Redesigning a minibinder for a SnoaL-like protein

The target is a SnoaL-like protein from Edaphobacter.

Target sequence: MLTNLLIIPTVKAAVEALQNVDRDAWNRLFTPKAVLYDDGSPRDLKRFTQESFGRERFICIDRVANNGFYIEGDFRSDESGTFRAYFNFELNDSGRIVRLDIGKVEDVA

Starting binder sequence: SSVEELVERIAELFRNEPVTIATYIRYARLIDALAESEAERERAMAAYQRLFAEALERQERREREESQ

The two are predicted to dock like this:
Amino acid sequence: MLTNLLIIPTVKAAVEALQNVDRDAWNRLFTPKAVLYDDGSPRDLKRFTQESFGRERFICIDRVANNGFYIEGDFRSDESGTFRAYFNFELNDSGRIVRLDIGKVEDVA
Amino acid sequence: SSVEELVERIAELFRNEPVTIATYIRYARLIDALAESEAERERAMAAYQRLFAEALERQERREREESQ
Repeated sequence: MLTNLLIIPTVKAAVEALQNVDRDAWNRLFTPKAVLYDDGSPRDLKRFTQESFGRERFICIDRVANNGFYIEGDFRSDESGTFRAYFNFELNDSGRIVRLDIGKVEDVA
Repeated sequence: SSVEELVERIAELFRNEPVTIATYIRYARLIDALAESEAERERAMAAYQRLFAEALERQERREREESQ
């Protein structure tokens, strides 16, 4: 299963929403003021959802860190092909996403 | 060992609290704050994550059985 390493319910639900192209399920997981960073730069969360859903998805998720809030795997984009990507989630105490960081995993020695 | 003591303390606190994301965040923060080394933190966190996952599975199974 793509999500079998994911133990945090919100993180699992977020990945499932992305993979199933379920924008409403995805939107319900975020707080109204949630922020998105892409490779460290601010990005509009609503536009990300509009542009990425149905066009990008994880092929596998094989690394989890940050107490379950960081996930990493092979990611496929209609525009960019396949690359190694990370998602790092920050949740509030209610379990909703207040910040999401995404980007490419760079091979740095 | 101090790792086993941390896990036992977390497991005991876990049994007295609902299995929710708020509970997970709280105890993960406690492990991060109390661990004396990275190795100890990793062992304690891995143990806690297993307990949390098992507790969630039991809770979900119970909810399915109640809906039948």

Every structure here is computed, and every binding outcome is inferred from those structures rather than measured.

1. In the I25V variant, predicted recognition of the target is poorer than for the starting binder, our first baseline. Ile25, on the binder's second helix, only grazes the target's Phe69, Leu91, Asn92 and Asp93. Valine keeps the branched shape but is one carbon shorter, and with it the binder finds no reliable placement. Even this light contact may depend on isoleucine's reach, so Ile25 stays.

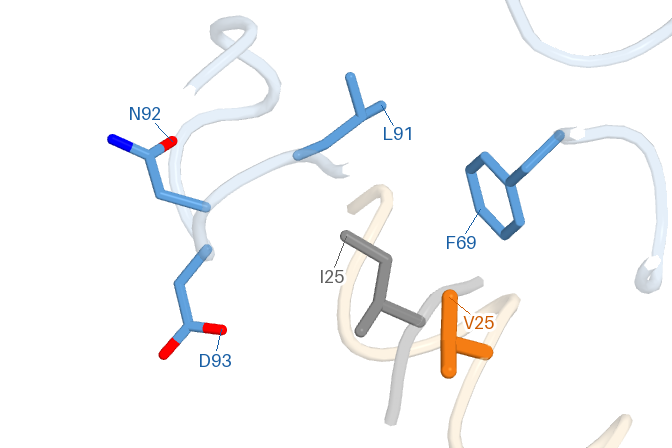
I25V beside the target's Phe69, Leu91, Asn92 and Asp93, with the old side chain in gray, the new one in orange and target residues in blue. Dashes in these pictures mark polar contacts in a single prediction; the description keeps to bonds found in a majority of the models.

2. Computed for I21T: much tighter binding to the target. Ile21, also on the second helix, rests against the target's Ile8, Leu91 and Gly95. Threonine keeps Ile8 and Gly95, trades Leu91 for Thr10, and hydrogen-bonds to both the backbone and the side chain of Thr10. Nearby, the binder's Ala22 settles against the target's Ser94, and Ile25 against Leu91. A small side chain with a hydroxyl seems to suit this partly polar spot and let the helix seat better. This design becomes the baseline.

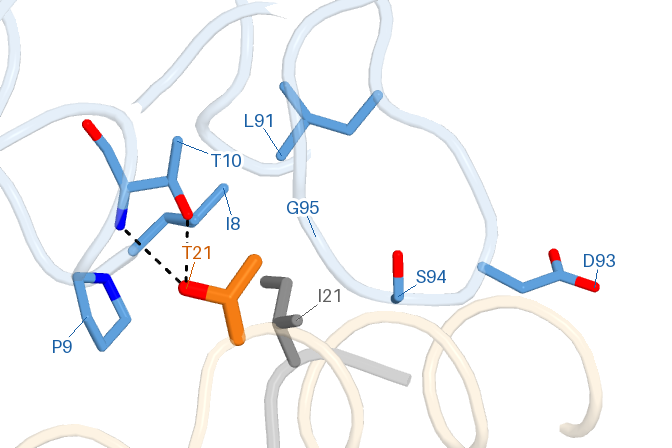
I21T among the target's Ile8, Thr10, Leu91 and Gly95.

3. The I25A variant is expected to leave the binder far less able to bind the target. In the new baseline, Ile25 lies against Phe69 and Leu91, hydrophobic residues on the target's strands. Alanine offers only a methyl group, probably too little to cover them, and the modelled complex becomes uncertain. Ile25 is kept.

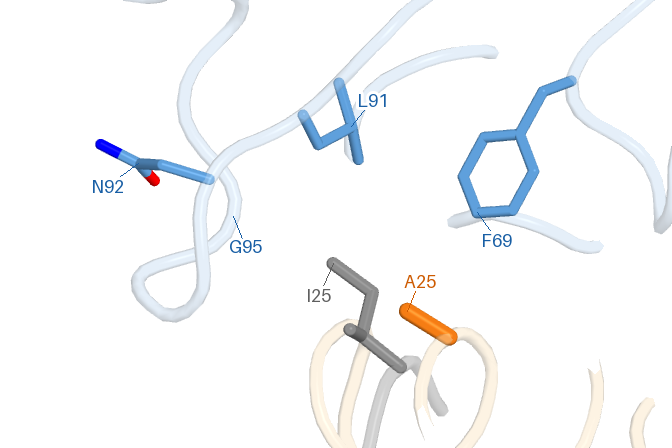
I25A near the target's Phe69 and Leu91.

4. In the A28L variant, predicted recognition of the target is better. Ala28, a helical turn beyond Ile25, makes no lasting contact, whereas leucine reaches the target's Asn67 and Phe69. On the binder's third helix, Gln49 gains a hydrogen bond to Asn67 and Leu56 meets the target's Ile7, although Met45 loses its packing against Asn67. The larger hydrophobic side chain likely fills unused space at the interface. The baseline now carries I21T+A28L.

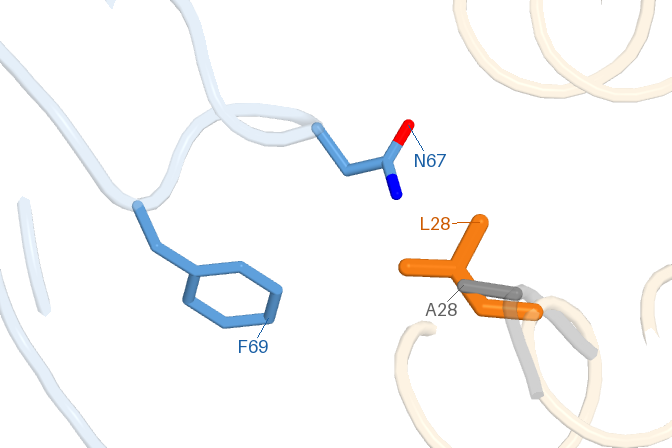
A28L next to the target's Asn67 and Phe69.

5. Computed for T21I: much weaker binding to the target. Restoring isoleucine brings back the contact with the target's Leu91 but gives up the packing and hydrogen bonds with Thr10. The binder also loses contacts at Ala22, with Ser94, and at Tyr24 and Leu56, with Ile7. Threonine's advantage therefore holds with Leu28 present, and it is carried forward.

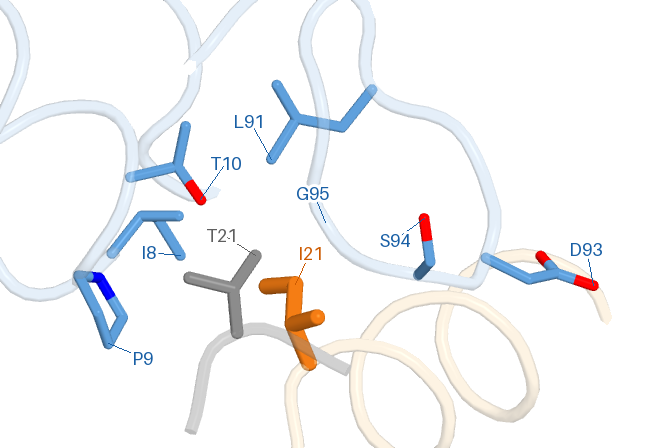
T21I with the target's Ile8, Thr10, Leu91 and Gly95.

6. The M45L variant is predicted to leave the binder about as able to bind the target as the baseline. Met45, on the third helix, now only brushes the target's Asn67, and leucine does the same. Swapping hydrophobic side chains of similar size probably matters little where contact is so faint. Methionine remains.

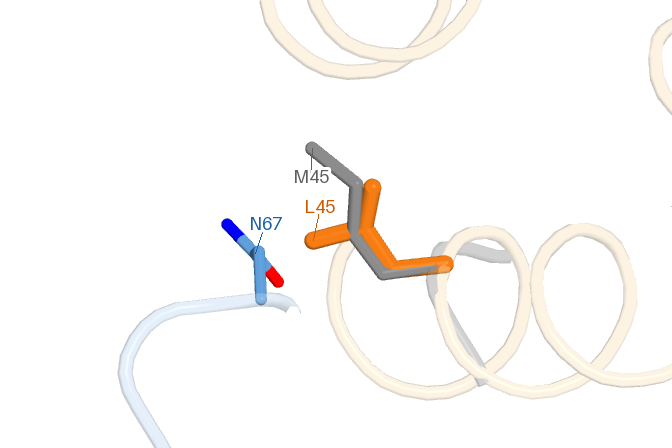
M45L beside the target's Asn67.

7. In the Y24T variant, modelled recognition of the target is much poorer. Tyr24, on the second helix, nestles against the target's Ile7, Ile8 and Phe69 and hydrogen-bonds to the backbone of Asn67. With threonine, no dependable binding arrangement emerges. It also has a hydroxyl, but presumably lacks both the ring to cover that hydrophobic patch and the length to reach the backbone. Tyr24 stays.

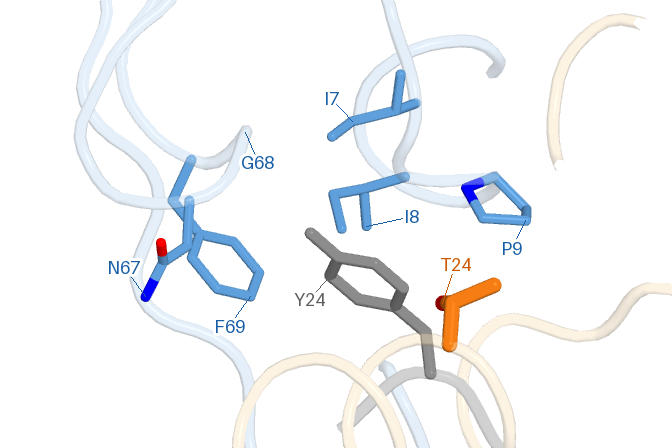
Y24T facing the target's Ile7, Ile8, Asn67 and Phe69.

8. Computed for I25A, this time with Leu28 in place: much weaker binding to the target. In this baseline the binder's Ile25 presses only on the target's Leu91, while Leu28 contacts Phe69. Yet alanine again leaves the binder's position in doubt. Leu28 apparently cannot stand in for the bulk at position 25, and the baseline is unchanged.

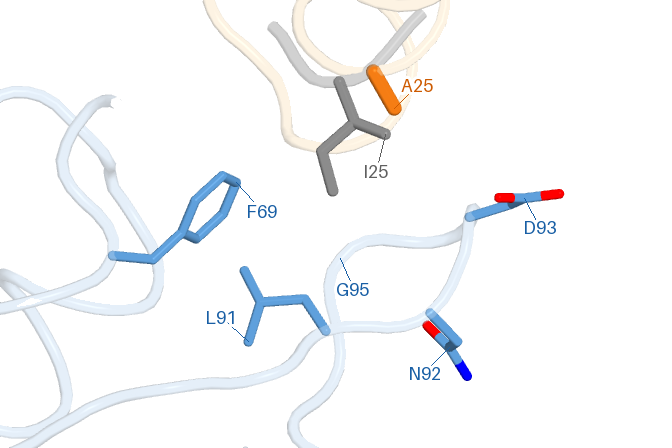
I25A, with the variant laid onto the earlier design's pose, near the target's Phe69 and Leu91.

9. The F52Y variant is expected to leave the binder far less able to bind the target. Phe52, on the third helix, sits against the target's Ile7 and Pro9. Tyrosine touches the same residues, so the contacts do not explain the drop. One possibility is that its added hydroxyl is poorly accommodated in these nonpolar surroundings. Phenylalanine is retained.

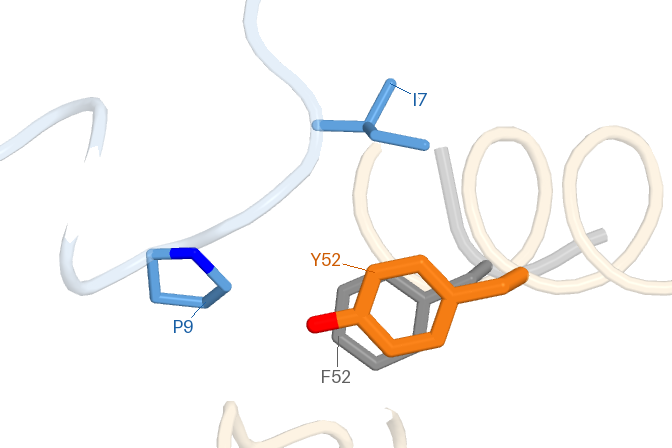
F52Y against the target's Ile7 and Pro9.

10. In the I25Y variant, predicted recognition of the target is much poorer. The baseline's Ile25 leans on the target's Leu91, but with tyrosine the binder has no well-defined place on the target. The long, rigid ring may not fit. Since valine and alanine also fare worse, this position seems to need something close to isoleucine's size and shape. Ile25 stays.

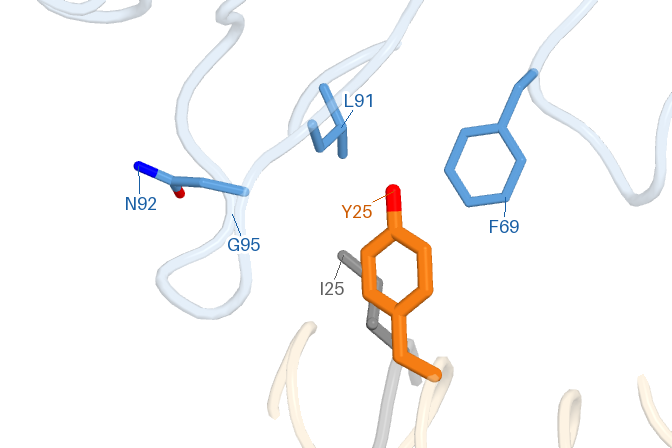
I25Y near the target's Phe69, Leu91, Asn92 and Gly95.

11. Computed for R29Q: much weaker binding to the target. Arg29, on the second helix, forms a salt bridge with Asp93 in a target loop. Glutamine is polar but shorter and uncharged. It holds no steady contact, and the binder shifts on the target, suggesting that the charge pair helps fix the helix in position. The baseline keeps Arg29.

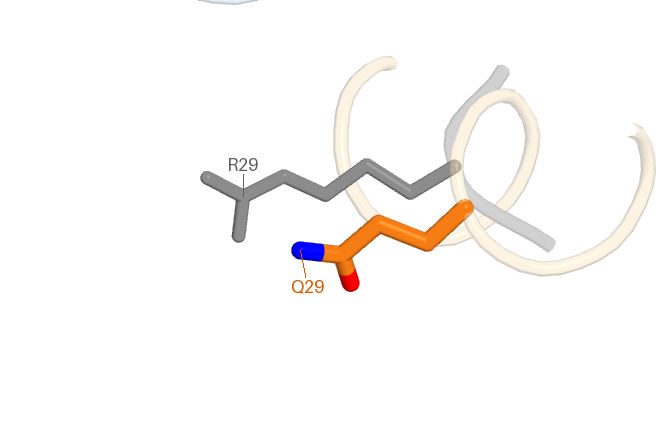
R29Q, with the old binder laid onto the new pose and no target residue close enough to be drawn.

12. The T21L variant is predicted to leave the binder far less able to bind the target. The binder's Thr21 fits against the target's Ile8, Thr10 and Gly95, with hydrogen bonds to Thr10. Leucine yields no trustworthy model of the complex. Like isoleucine, it is bulkier than threonine and has no hydroxyl, and either difference could be responsible. Thr21 is kept.

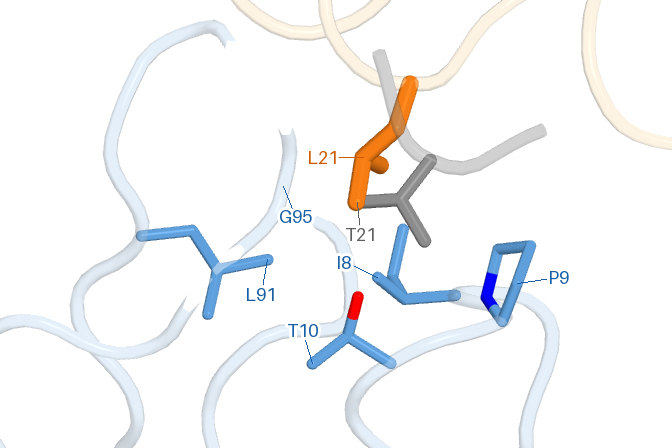
T21L among the target's Ile8, Pro9, Thr10 and Gly95.

13. In the F52N variant, modelled recognition of the target is much poorer. Where Phe52 covers the target's Ile7 and Pro9, asparagine only skims Ile7. The binder's Gln49 also loses its hydrogen bond to Asn67, and Ala53 and Leu56 come away from Ile7. A small polar amide appears to be a poor match for this hydrophobic surface, loosening the neighboring contacts along the third helix. The baseline stands.

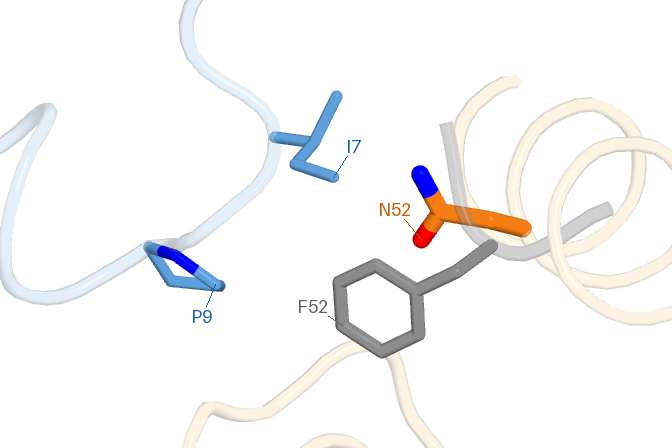
F52N by the target's Ile7 and Pro9.

14. Computed for F52I: weaker binding to the target. Isoleucine preserves phenylalanine's contact with the target's Ile7 but not with Pro9. The binder's Ala53 also loses Ile7, and Leu56 loses Pro9. The setback is milder than with asparagine or tyrosine, but this compact hydrophobic side chain seems unable to span the patch as a flat ring does. Phe52 stays.

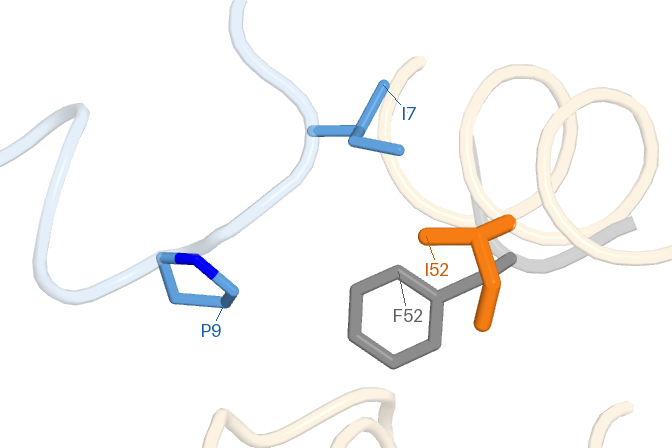
F52I alongside the target's Ile7 and Pro9.

15. The R29E variant is expected to leave the binder far less able to bind the target. Glutamate puts a negative charge where arginine pairs with the target's Asp93, and the binder's placement becomes unclear. Repulsion may contribute, but neutral glutamine is also costly, so the lost salt bridge is the likelier common cause. Arg29 remains.

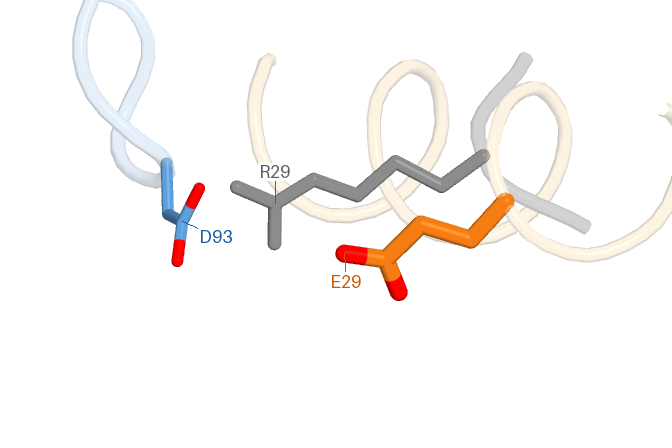
R29E, with the variant laid onto the earlier design's pose, near the target's Asp93.

16. In the F52L variant, predicted recognition of the target is much poorer. Leucine is hydrophobic and usually comfortable in a helix, yet in place of the ring that meets the target's Ile7 and Pro9 it gives no convincing bound structure. The contacts cannot say why it fares worse than isoleucine. Taken together, the replacements here suggest that neither hydrophobicity nor aromaticity alone is enough. Phe52 is kept.

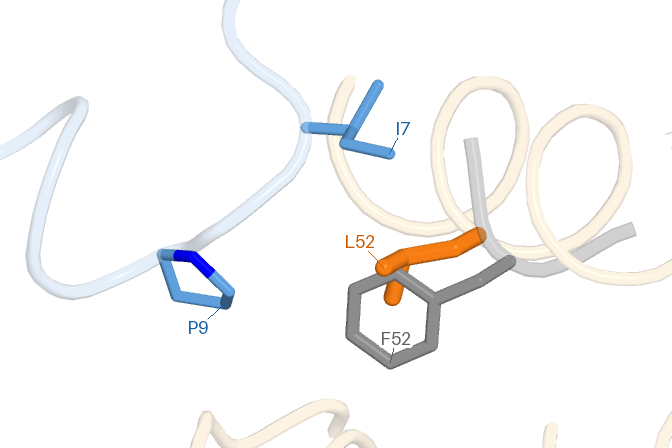
F52L near the target's Ile7 and Pro9.

17. Computed for A22R: essentially unaltered binding to the target. Ala22, on the second helix, is tucked against Ser94 in a target loop. Arginine makes only glancing contact with Ser94 and Asp93 and forms no salt bridge. The position seems to have room for a long side chain, but a positive charge near an aspartate does not guarantee a useful pairing. Alanine stays.

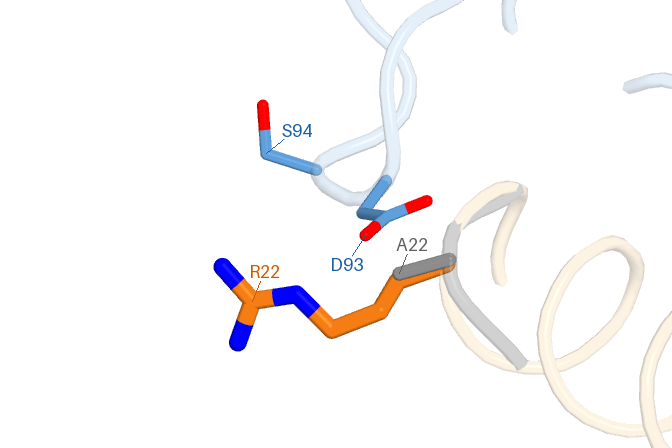
A22R beside the target's Asp93 and Ser94.

18. The V19W variant is predicted to leave the binder far less able to bind the target. Val19, in the loop before the binder's second helix, only just reaches the target's Pro9, and tryptophan does no more. The binder's Leu56 loses its contact with the target's Ile7, but that says little about so large a drop. The bulky ring might disturb the loop or the packing between the binder's helices. Val19 is retained.

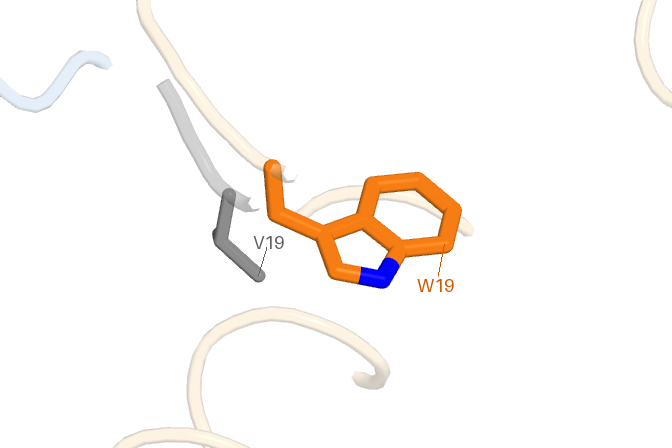
V19W, with no target residue close enough to be drawn.

The best design overall is I21T+A28L, from design 4. It has a confidently modelled interface and is predicted to bind far better than the starting binder.

Final binder sequence: SSVEELVERIAELFRNEPVTTATYIRYLRLIDALAESEAERERAMAAYQRLFAEALERQERREREESQ

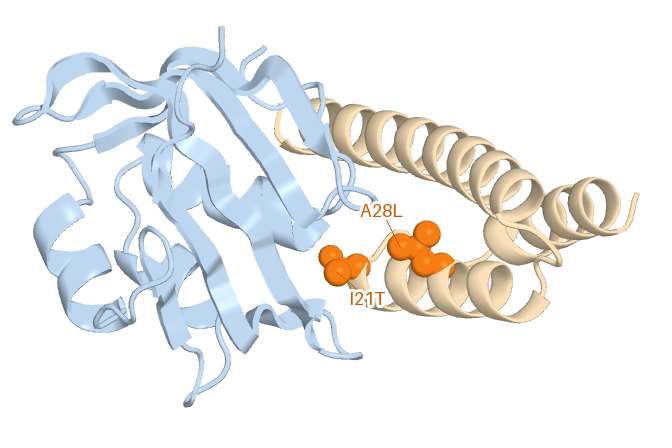
The whole final complex, with the target in pale blue, the binder in pale orange and the side chains changed by I21T+A28L as orange spheres.

For this target, the predictions favor a closely fitted hydrophobic face with well-placed polar anchors. The binder's second helix supplies much of it. Position 21 does best with threonine, small and able to hydrogen-bond to the target's Thr10. Position 24 favors tyrosine, which covers the target's Ile7, Ile8 and Phe69 while reaching the Asn67 backbone. Isoleucine at 25 suits the target's Leu91, leucine at 28 reaches Asn67 and Phe69, and arginine at 29 pairs with Asp93.

On the third helix, the predictions favor phenylalanine at 52, over the target's Ile7 and Pro9. The binder's Ala53 and Leu56 extend that hydrophobic contact, Gln49 hydrogen-bonds to the target's Asn67, and Glu60 forms a salt bridge with its Lys12. None of these supporting positions is varied here, so their preferences remain open. Positions 22 and 45 each tolerate the replacement tried, without a predicted gain.

The computed results argue against larger hydrophobic residues at 21, shrinking Tyr24, shortening Ile25 or enlarging it to tyrosine, removing or reversing the charge at 29, and putting tryptophan at 19. They also discourage replacing Phe52, even with close relatives such as tyrosine or leucine.